How does a protein grip a surface where oily side chains sit right beside charged ones? Covering the first is usually favorable, while covering the second strips away water at a cost. That was the problem posed by this site on glutaredoxin, where helices and loops presented aromatic rings and prolines among lysine, arginine and acidic residues. The binder was a nanobody. All the structures were models, so every effect on binding is a prediction, with no measurement behind it.

The target sequence: METIDKIKQQIAENTILLYMKGSPKLPSCGFSSQASQALMACGEKFAYVDILQNPDIRAELPKYAQWPTFPQLWVEGELIGGCDIILEMFQKGELQPLIKEAAARNEGDAE

The starting nanobody: QVQLQESGGGLVQAGGSLKLSCTASGLTVSDNDMGWFRQIARKKREFVASIDGDDGFTNYLDSVKGRFIISRDDAKNTLYLQMNSLKPEDTAVYYCAAMVLYLTRDGYRAAFYWGQGTQVTVSS

Structure prediction before any mutation:
Amino acid sequence: METIDKIKQQIAENTILLYMKGSPKLPSCGFSSQASQALMACGEKFAYVDILQNPDIRAELPKYAQWPTFPQLWVEGELIGGCDIILEMFQKGELQPLIKEAAARNEGDAE
Amino acid sequence: QVQLQESGGGLVQAGGSLKLSCTASGLTVSDNDMGWFRQIARKKREFVASIDGDDGFTNYLDSVKGRFIISRDDAKNTLYLQMNSLKPEDTAVYYCAAMVLYLTRDGYRAAFYWGQGTQVTVSS
């Protein structure tokens, strides 16, 4: 399977997806640590991909996304942003509603 | 305060070379994710090249891979973009960029900093 096809599948199959260095329980850099903590505080399940364990994705995703840094938050097939945008939205109280509404649409439960 | 200053742009014939420099203050180039973007007239700014602050992993836009080389000089706190085999379609304003994570009294913040840009013009 081509790496780009794997990326498209991950984004399509996961309503809330975080590409990061490490995992939410053991992040490998400060950017990934802060972004994953903010996302976890939103209280919904999300998928992640550790790009250090997936070097093919690490090399290809920046070209596909047109954005070179990690983490990257993808919601309902759209790139929301990297660490700066995630933290800004979290601090403004905008991230949790975005995440809750996306999760609700995927599960069919209205909020 | 974080400041990024680009230099080295100019006019060059197709097939020629230029080396862009980005001198940083308020951050350490080798400790941060750094990159080059470009803006072709009437288009969105596009990613060109990046170098990872943790391990030096590099990424390139496919159309520049093999022609452009991103690098850094820790002693001069400077990011470089060596541009070889230049084509008229490489004509753009080139921007240096950095992502910085910092701690404030209210917690962690992240910011993306841009330089002022340097014009590269490639004549046919």

Residues are numbered sequentially along each chain, with no antibody scheme. Every swap was in the binder, and each design was compared with the parent sequence, meaning the best one so far.

We begin with p.Phe57Leu + p.Leu101Phe. In CDR2, Phe57 rested against the target's Arg58 and Ala59, while in CDR3, Leu101 met the target's Gly30, Phe31 and Gln34. Predicted affinity decreased sharply, and no reliable complex emerged. Either losing one ring or adding the other could have spoiled the fit.

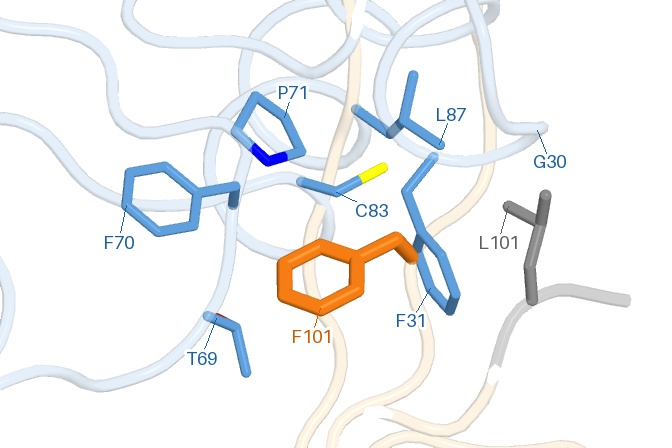
The p.Leu101Phe swap overlaid on the parent pose near Gly30, Phe31 and Cys83, with the old side chain gray, the new one orange and target residues blue. Dashes in these pictures mark polar contacts in a single prediction; the discussion ignores those that don't recur across predictions.

The next design, p.Asp33Trp + p.Phe57Leu, removed the same ring and replaced a CDR1 aspartate that touched the target's Thr69. The predicted effect was strongly negative, again without a trustworthy pose. The shared leucine was a suspect, but tryptophan's bulk could also have been responsible.

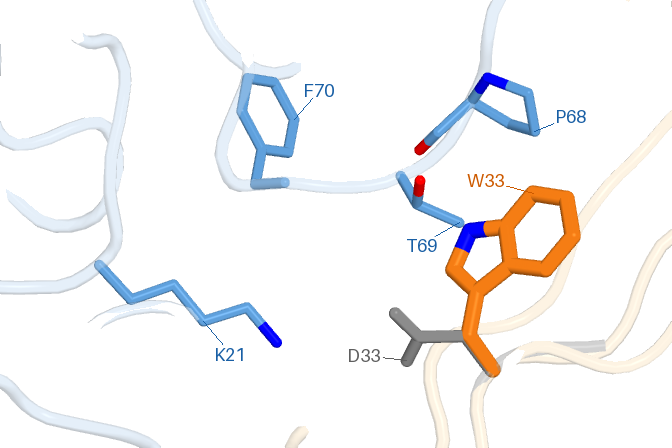
The p.Asp33Trp swap overlaid on the parent pose, with target Lys21, Pro68, Thr69 and Phe70.

Both swaps in p.Met99Asn + p.Leu103Val fell in CDR3. Met99 lay against the target's Phe31 and Asp84, and Leu103 had no lasting partner. Predicted affinity increased, and this became the parent sequence. Asn99 kept Phe31 and traded Asp84 for Thr69, while Val103 stayed off the target. A polar side chain may have suited that partly polar spot, though the swaps were never separated.

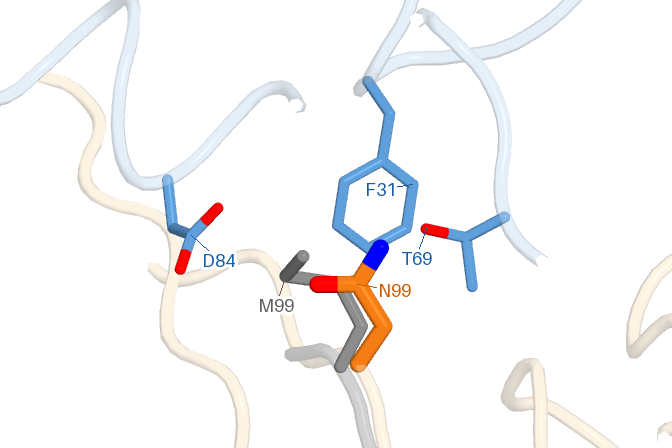
The p.Met99Asn swap among target Phe31, Thr69 and Asp84.

Then came p.Asp55Ser + p.Leu101Tyr. Asp55, in CDR2, formed a salt bridge with the target's Arg58, and Leu101 sat against the target's Gly30 and Phe31. Predicted affinity decreased steeply, and the binder could not be placed with confidence. The missing charge, the larger side chain or both may have been to blame.

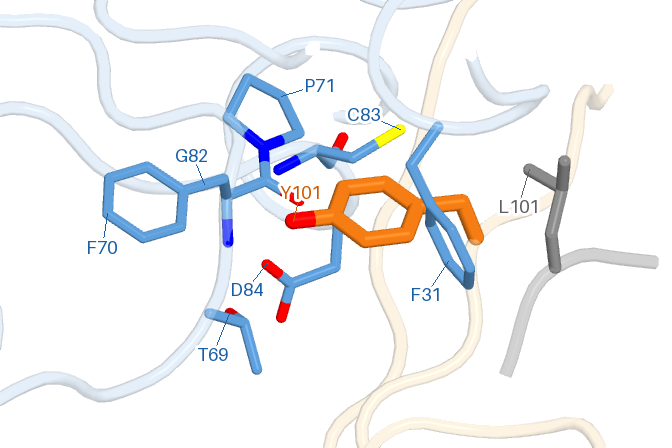
The p.Leu101Tyr swap overlaid on the parent pose, near target Phe31, Thr69, Phe70 and Cys83.

With p.Leu101Pro, that leucine beside the target's Gly30 and Phe31 changed alone. The predicted effect was heavily negative, leaving no dependable pose. Proline has less reach and restricts the backbone, so it probably could not reproduce leucine's fit.

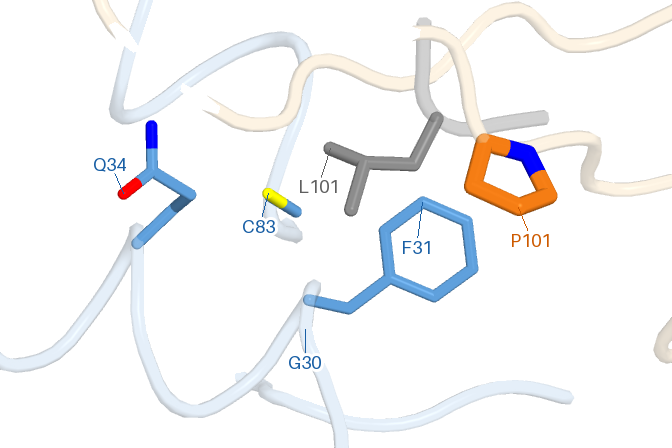
The p.Leu101Pro swap with target Gly30, Phe31, Gln34 and Cys83.

Back in CDR1, p.Asp33Phe replaced the aspartate touching the target's Thr69. Predicted affinity increased, and the swap was kept. The ring covered both Pro68 and Thr69. Binder Ser50 lost touch with Pro68, and binder Asn59 gained a hydrogen bond to the target's Arg58 backbone. A phenyl ring plausibly suited the proline and the threonine's methyl group better than a carboxylate did.

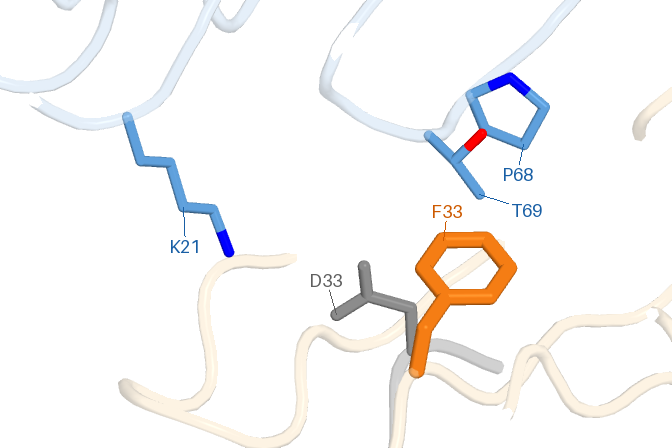
The p.Asp33Phe swap beside target Lys21, Pro68 and Thr69.

Next, p.Asn99Glu put a charge where asparagine contacted the target's Phe31 and Thr69. The predicted effect was positive, giving a new parent sequence. Glu99 held those contacts and hydrogen-bonded to Thr69, despite lying near the like charge of the target's Asp84. Meanwhile, binder Asn59 shifted its backbone bond to the target's Ala59. Perhaps glutamate's longer reach to Thr69 outweighed the repulsion.

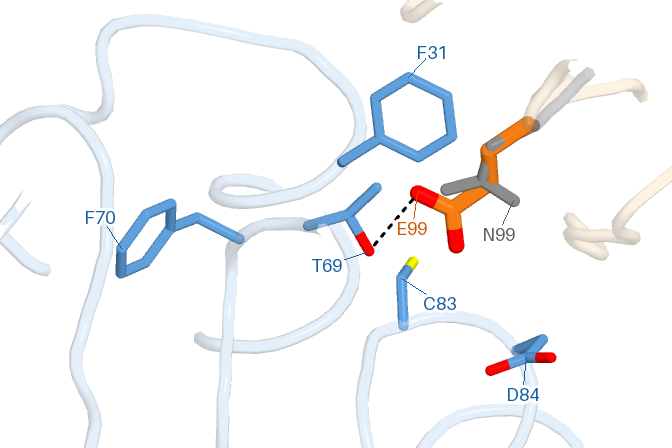
The p.Asn99Glu swap with target Phe31, Thr69 and Asp84.

The swap p.Phe112Tyr added a hydroxyl to a CDR3 ring that leaned on the target's Pro68 and Thr69. Predicted affinity decreased greatly. Tyrosine only grazed the target's Trp67, Thr69 and Asp84, and binder Leu101 lost its contact with Gln34. Apparently the hydroxyl could not be accommodated without unseating the ring.

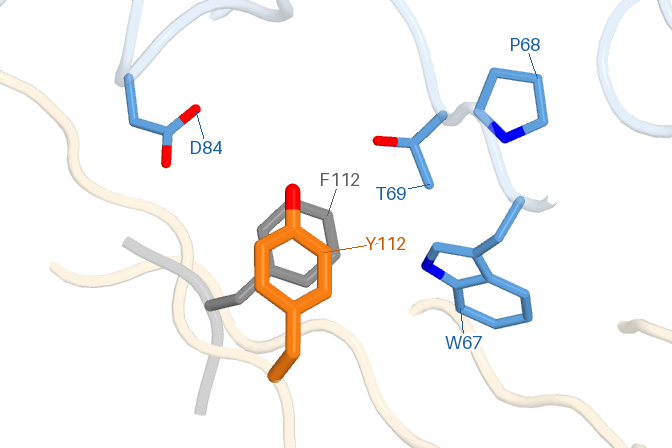
The p.Phe112Tyr swap near target Trp67, Pro68, Thr69 and Asp84.

In p.Tyr108Arg + p.Arg109Tyr, two CDR3 neighbors traded identities. Tyr108 had rested on the target's Gln34, while Arg109 brushed the target's Leu87 and Gln91. The predicted effect was strongly negative, with no credible complex. Composition was unchanged, so placement presumably mattered, though neither swap could be singled out.

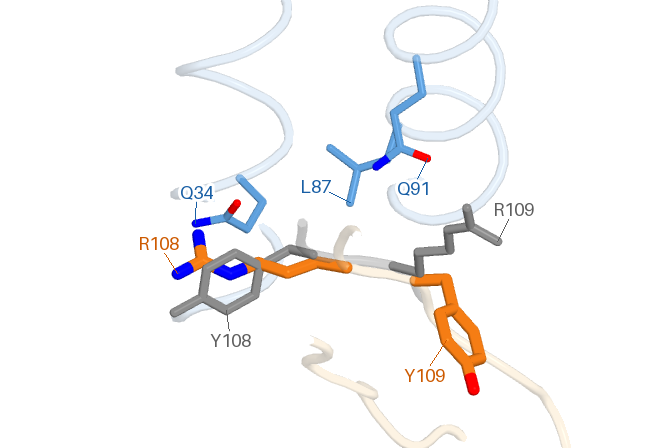
The p.Tyr108Arg + p.Arg109Tyr swaps with target Gln34, Leu87 and Gln91.

What about p.Asp55Leu, which replaced the acid paired with the target's Arg58 by a hydrocarbon of similar size? Predicted affinity decreased drastically, and the model found no convincing pose. Together with the earlier serine design, this suggested that the charge itself was important.

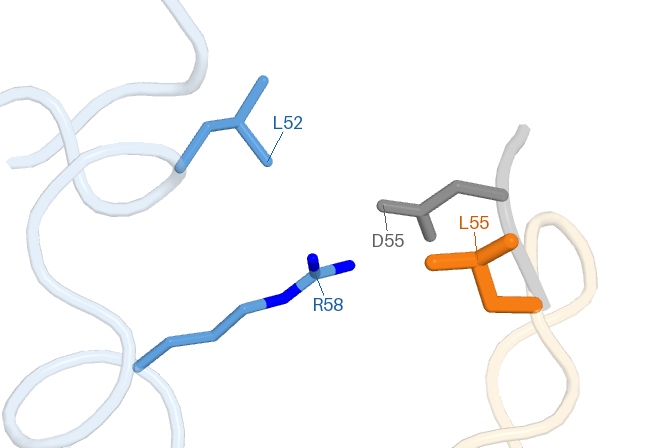
The p.Asp55Leu swap beside target Leu52 and Arg58.

The design p.Asp52Thr + p.Leu101Arg altered both ends of the interface. Asp52, in CDR2, formed salt bridges with the target's Lys21 and Arg58, and Leu101 contacted the target's Gly30, Phe31 and Gln34. The predicted effect was severely negative. The binder shifted, leaving Thr52 in only faint contact with Arg58. Arg101 kept Phe31 and hydrogen-bonded to the target's Phe70 backbone, which seemingly could not offset the lost charge pairing and packing.

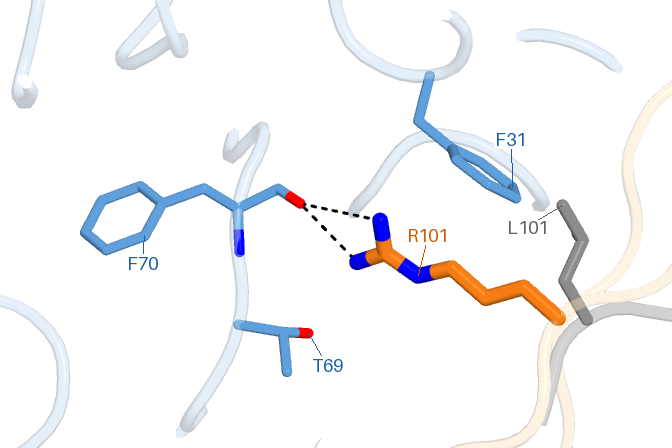
The p.Leu101Arg swap with target Phe31, Thr69 and Phe70, the old binder overlaid on the new pose.

With p.Phe112Asn, a small amide replaced the ring on the target's Pro68 and Thr69. A large decrease in predicted affinity followed. Asn112 hydrogen-bonded to the target's Asp84 but gave up the ring's contacts, and binder Leu101 again left Gln34. An exposed hydrogen bond competes with water, and this one was probably poor payment for the lost packing.

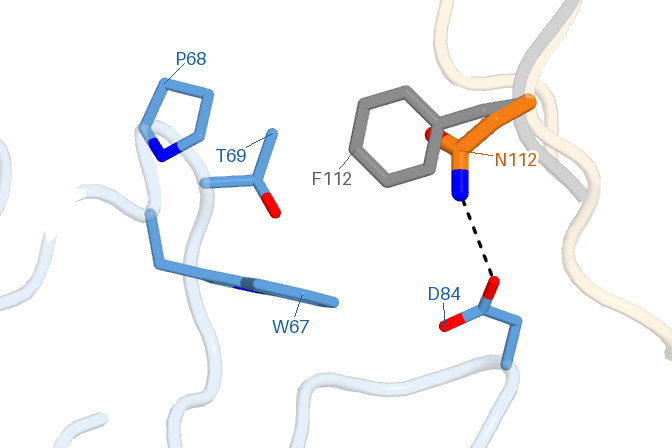
The p.Phe112Asn swap near target Trp67, Pro68, Thr69 and Asp84.

Next, p.Leu101His set an imidazole where leucine met the target's Gly30, Phe31 and Gln34. Predicted affinity decreased markedly. Histidine retained only Phe31. Binder Tyr108 picked up Gly30 and Phe31, while binder Glu99 lost Phe31 and binder Ala110 lost the target's Cys83. The flat, polar ring seemed to upset how the whole loop was seated.

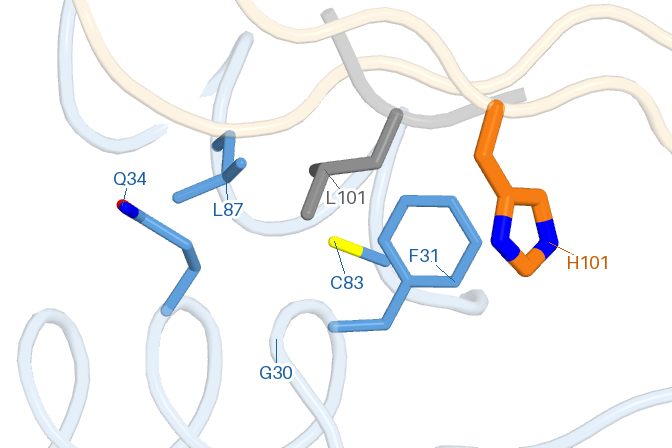
The p.Leu101His swap with target Gly30, Phe31, Gln34 and Cys83.

In p.Asp106Asn + p.Phe112Leu, a CDR3 aspartate skimming the target's Gln91 changed along with the ring on the target's Pro68 and Thr69. The predicted effect was negative. Asn106 skimmed Gln91 as before, whereas Leu112 made no consistent contact. That pointed toward the missing ring, without isolating it.

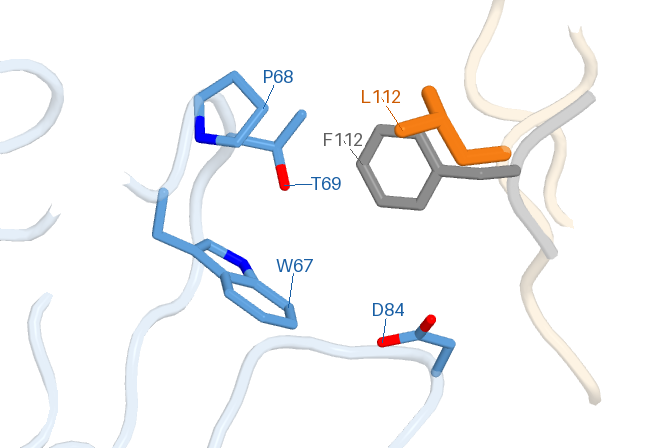
The p.Phe112Leu swap near target Trp67, Pro68, Thr69 and Asp84.

The swap p.Phe57Trp enlarged the ring lying on the target's Arg58 and Ala59. Predicted affinity was essentially unchanged, so the parent sequence stayed. Tryptophan preserved those contacts and also reached the target's Pro55. The position appeared to have room for either aromatic, with no evident reward for extra surface.

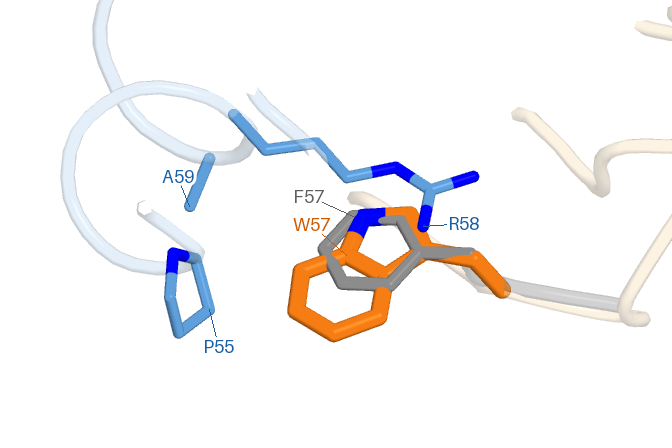
The p.Phe57Trp swap with target Pro55, Arg58 and Ala59.

With p.Leu101Val, the side chain against the target's Gly30, Phe31 and Gln34 became shorter but stayed aliphatic. The predicted effect was strongly negative. Valine touched only Phe31, and the loop's contacts rearranged much as they had with histidine. Hydrophobicity alone was apparently insufficient, and leucine's length and shape seemed to count.

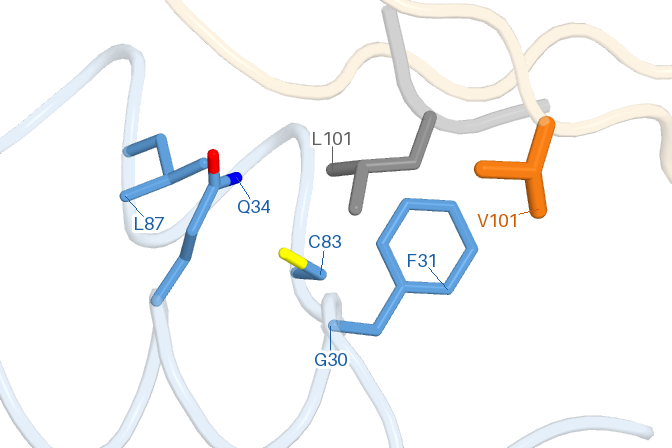
The p.Leu101Val swap with target Gly30, Phe31, Gln34 and Cys83.

Then p.Ser50Val changed a CDR2 serine that by now had no regular contact with the target. Predicted affinity increased, and this design became the parent sequence. Val50 reached the target's Pro68. In the binder's framework, Phe37 gained contact with the target's Trp67, and Phe47 with Pro62 and Lys63. Valine probably filled a gap beside the proline, enough to compensate for binder Glu99 losing its contact and hydrogen bond with Thr69.

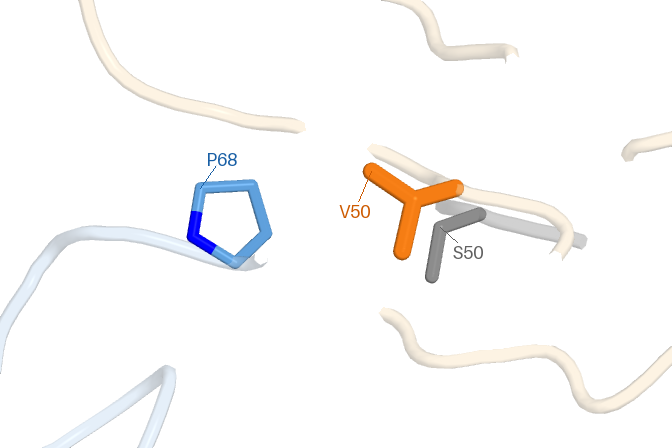
The p.Ser50Val swap beside target Pro68.

The swap p.Phe112Val shrank a side chain that now rested on the target's Trp67 and Thr69. Predicted affinity decreased. Valine made only glancing contact with the target's Asp84, although binder Glu99 regained Thr69. Like leucine, it was probably too small to span the space the ring had filled.

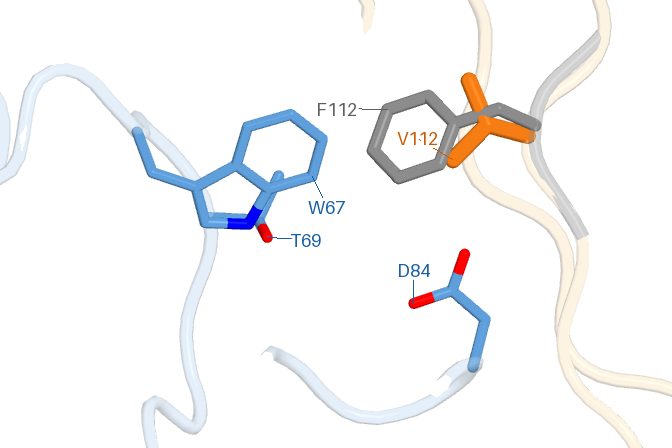
The p.Phe112Val swap with target Trp67, Thr69 and Asp84.

In p.Phe33Gln, a flexible amide replaced the ring covering the target's Pro68 and Thr69. The predicted effect was negative. Glutamine touched the target's Phe31 and Thr69 and hydrogen-bonded to its Phe70 backbone, but left Pro68. Covering the proline seemed to be worth more than the new bond.

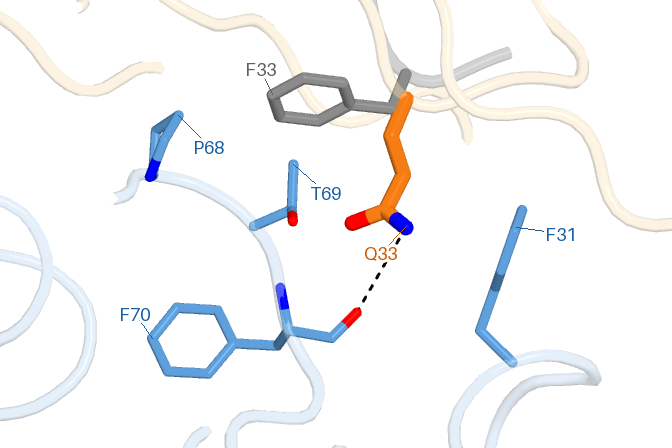
The p.Phe33Gln swap among target Phe31, Pro68, Thr69 and Phe70.

The best design overall therefore carried p.Asp33Phe + p.Ser50Val + p.Met99Glu + p.Leu103Val. Its modeled interface was confident, and its predicted affinity had increased greatly over the start.

The final sequence: QVQLQESGGGLVQAGGSLKLSCTASGLTVSDNFMGWFRQIARKKREFVAVIDGDDGFTNYLDSVKGRFIISRDDAKNTLYLQMNSLKPEDTAVYYCAAEVLYVTRDGYRAAFYWGQGTQVTVSS

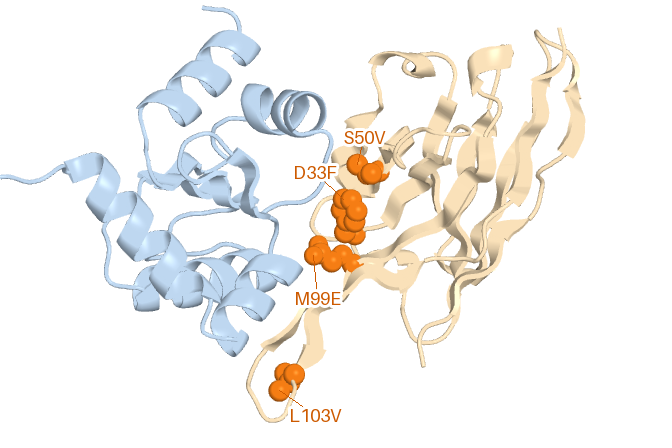
The final complex, with the target pale blue, the binder pale orange and side chains that differ from the start as orange spheres.

So what did this target want? The predictions favored nonpolar cover for its Trp67, Pro68 and Thr69 loop, supplied by binder Phe33, Val50 and Phe112 alongside framework Phe37 and Phe47. Against its Lys21 and Arg58, they favored keeping the binder's acidic Asp52, Asp54 and Asp55, with the clearest evidence for Asp55. An aromatic at binder position 57 suited the neighboring helix.

Around the target's Phe31, the predictions favored leucine at binder position 101 over every alternative tried. They also preferred glutamate to asparagine at binder position 99, although its hydrogen bond did not survive and the final contacts did not fully explain that preference.

The predictions argued against stripping charge from the acidic cluster, exchanging binder Tyr108 and Arg109, or shrinking or hydroxylating binder Phe112. Above all, they discouraged giving up well-fitted nonpolar contact for the sake of a new hydrogen bond.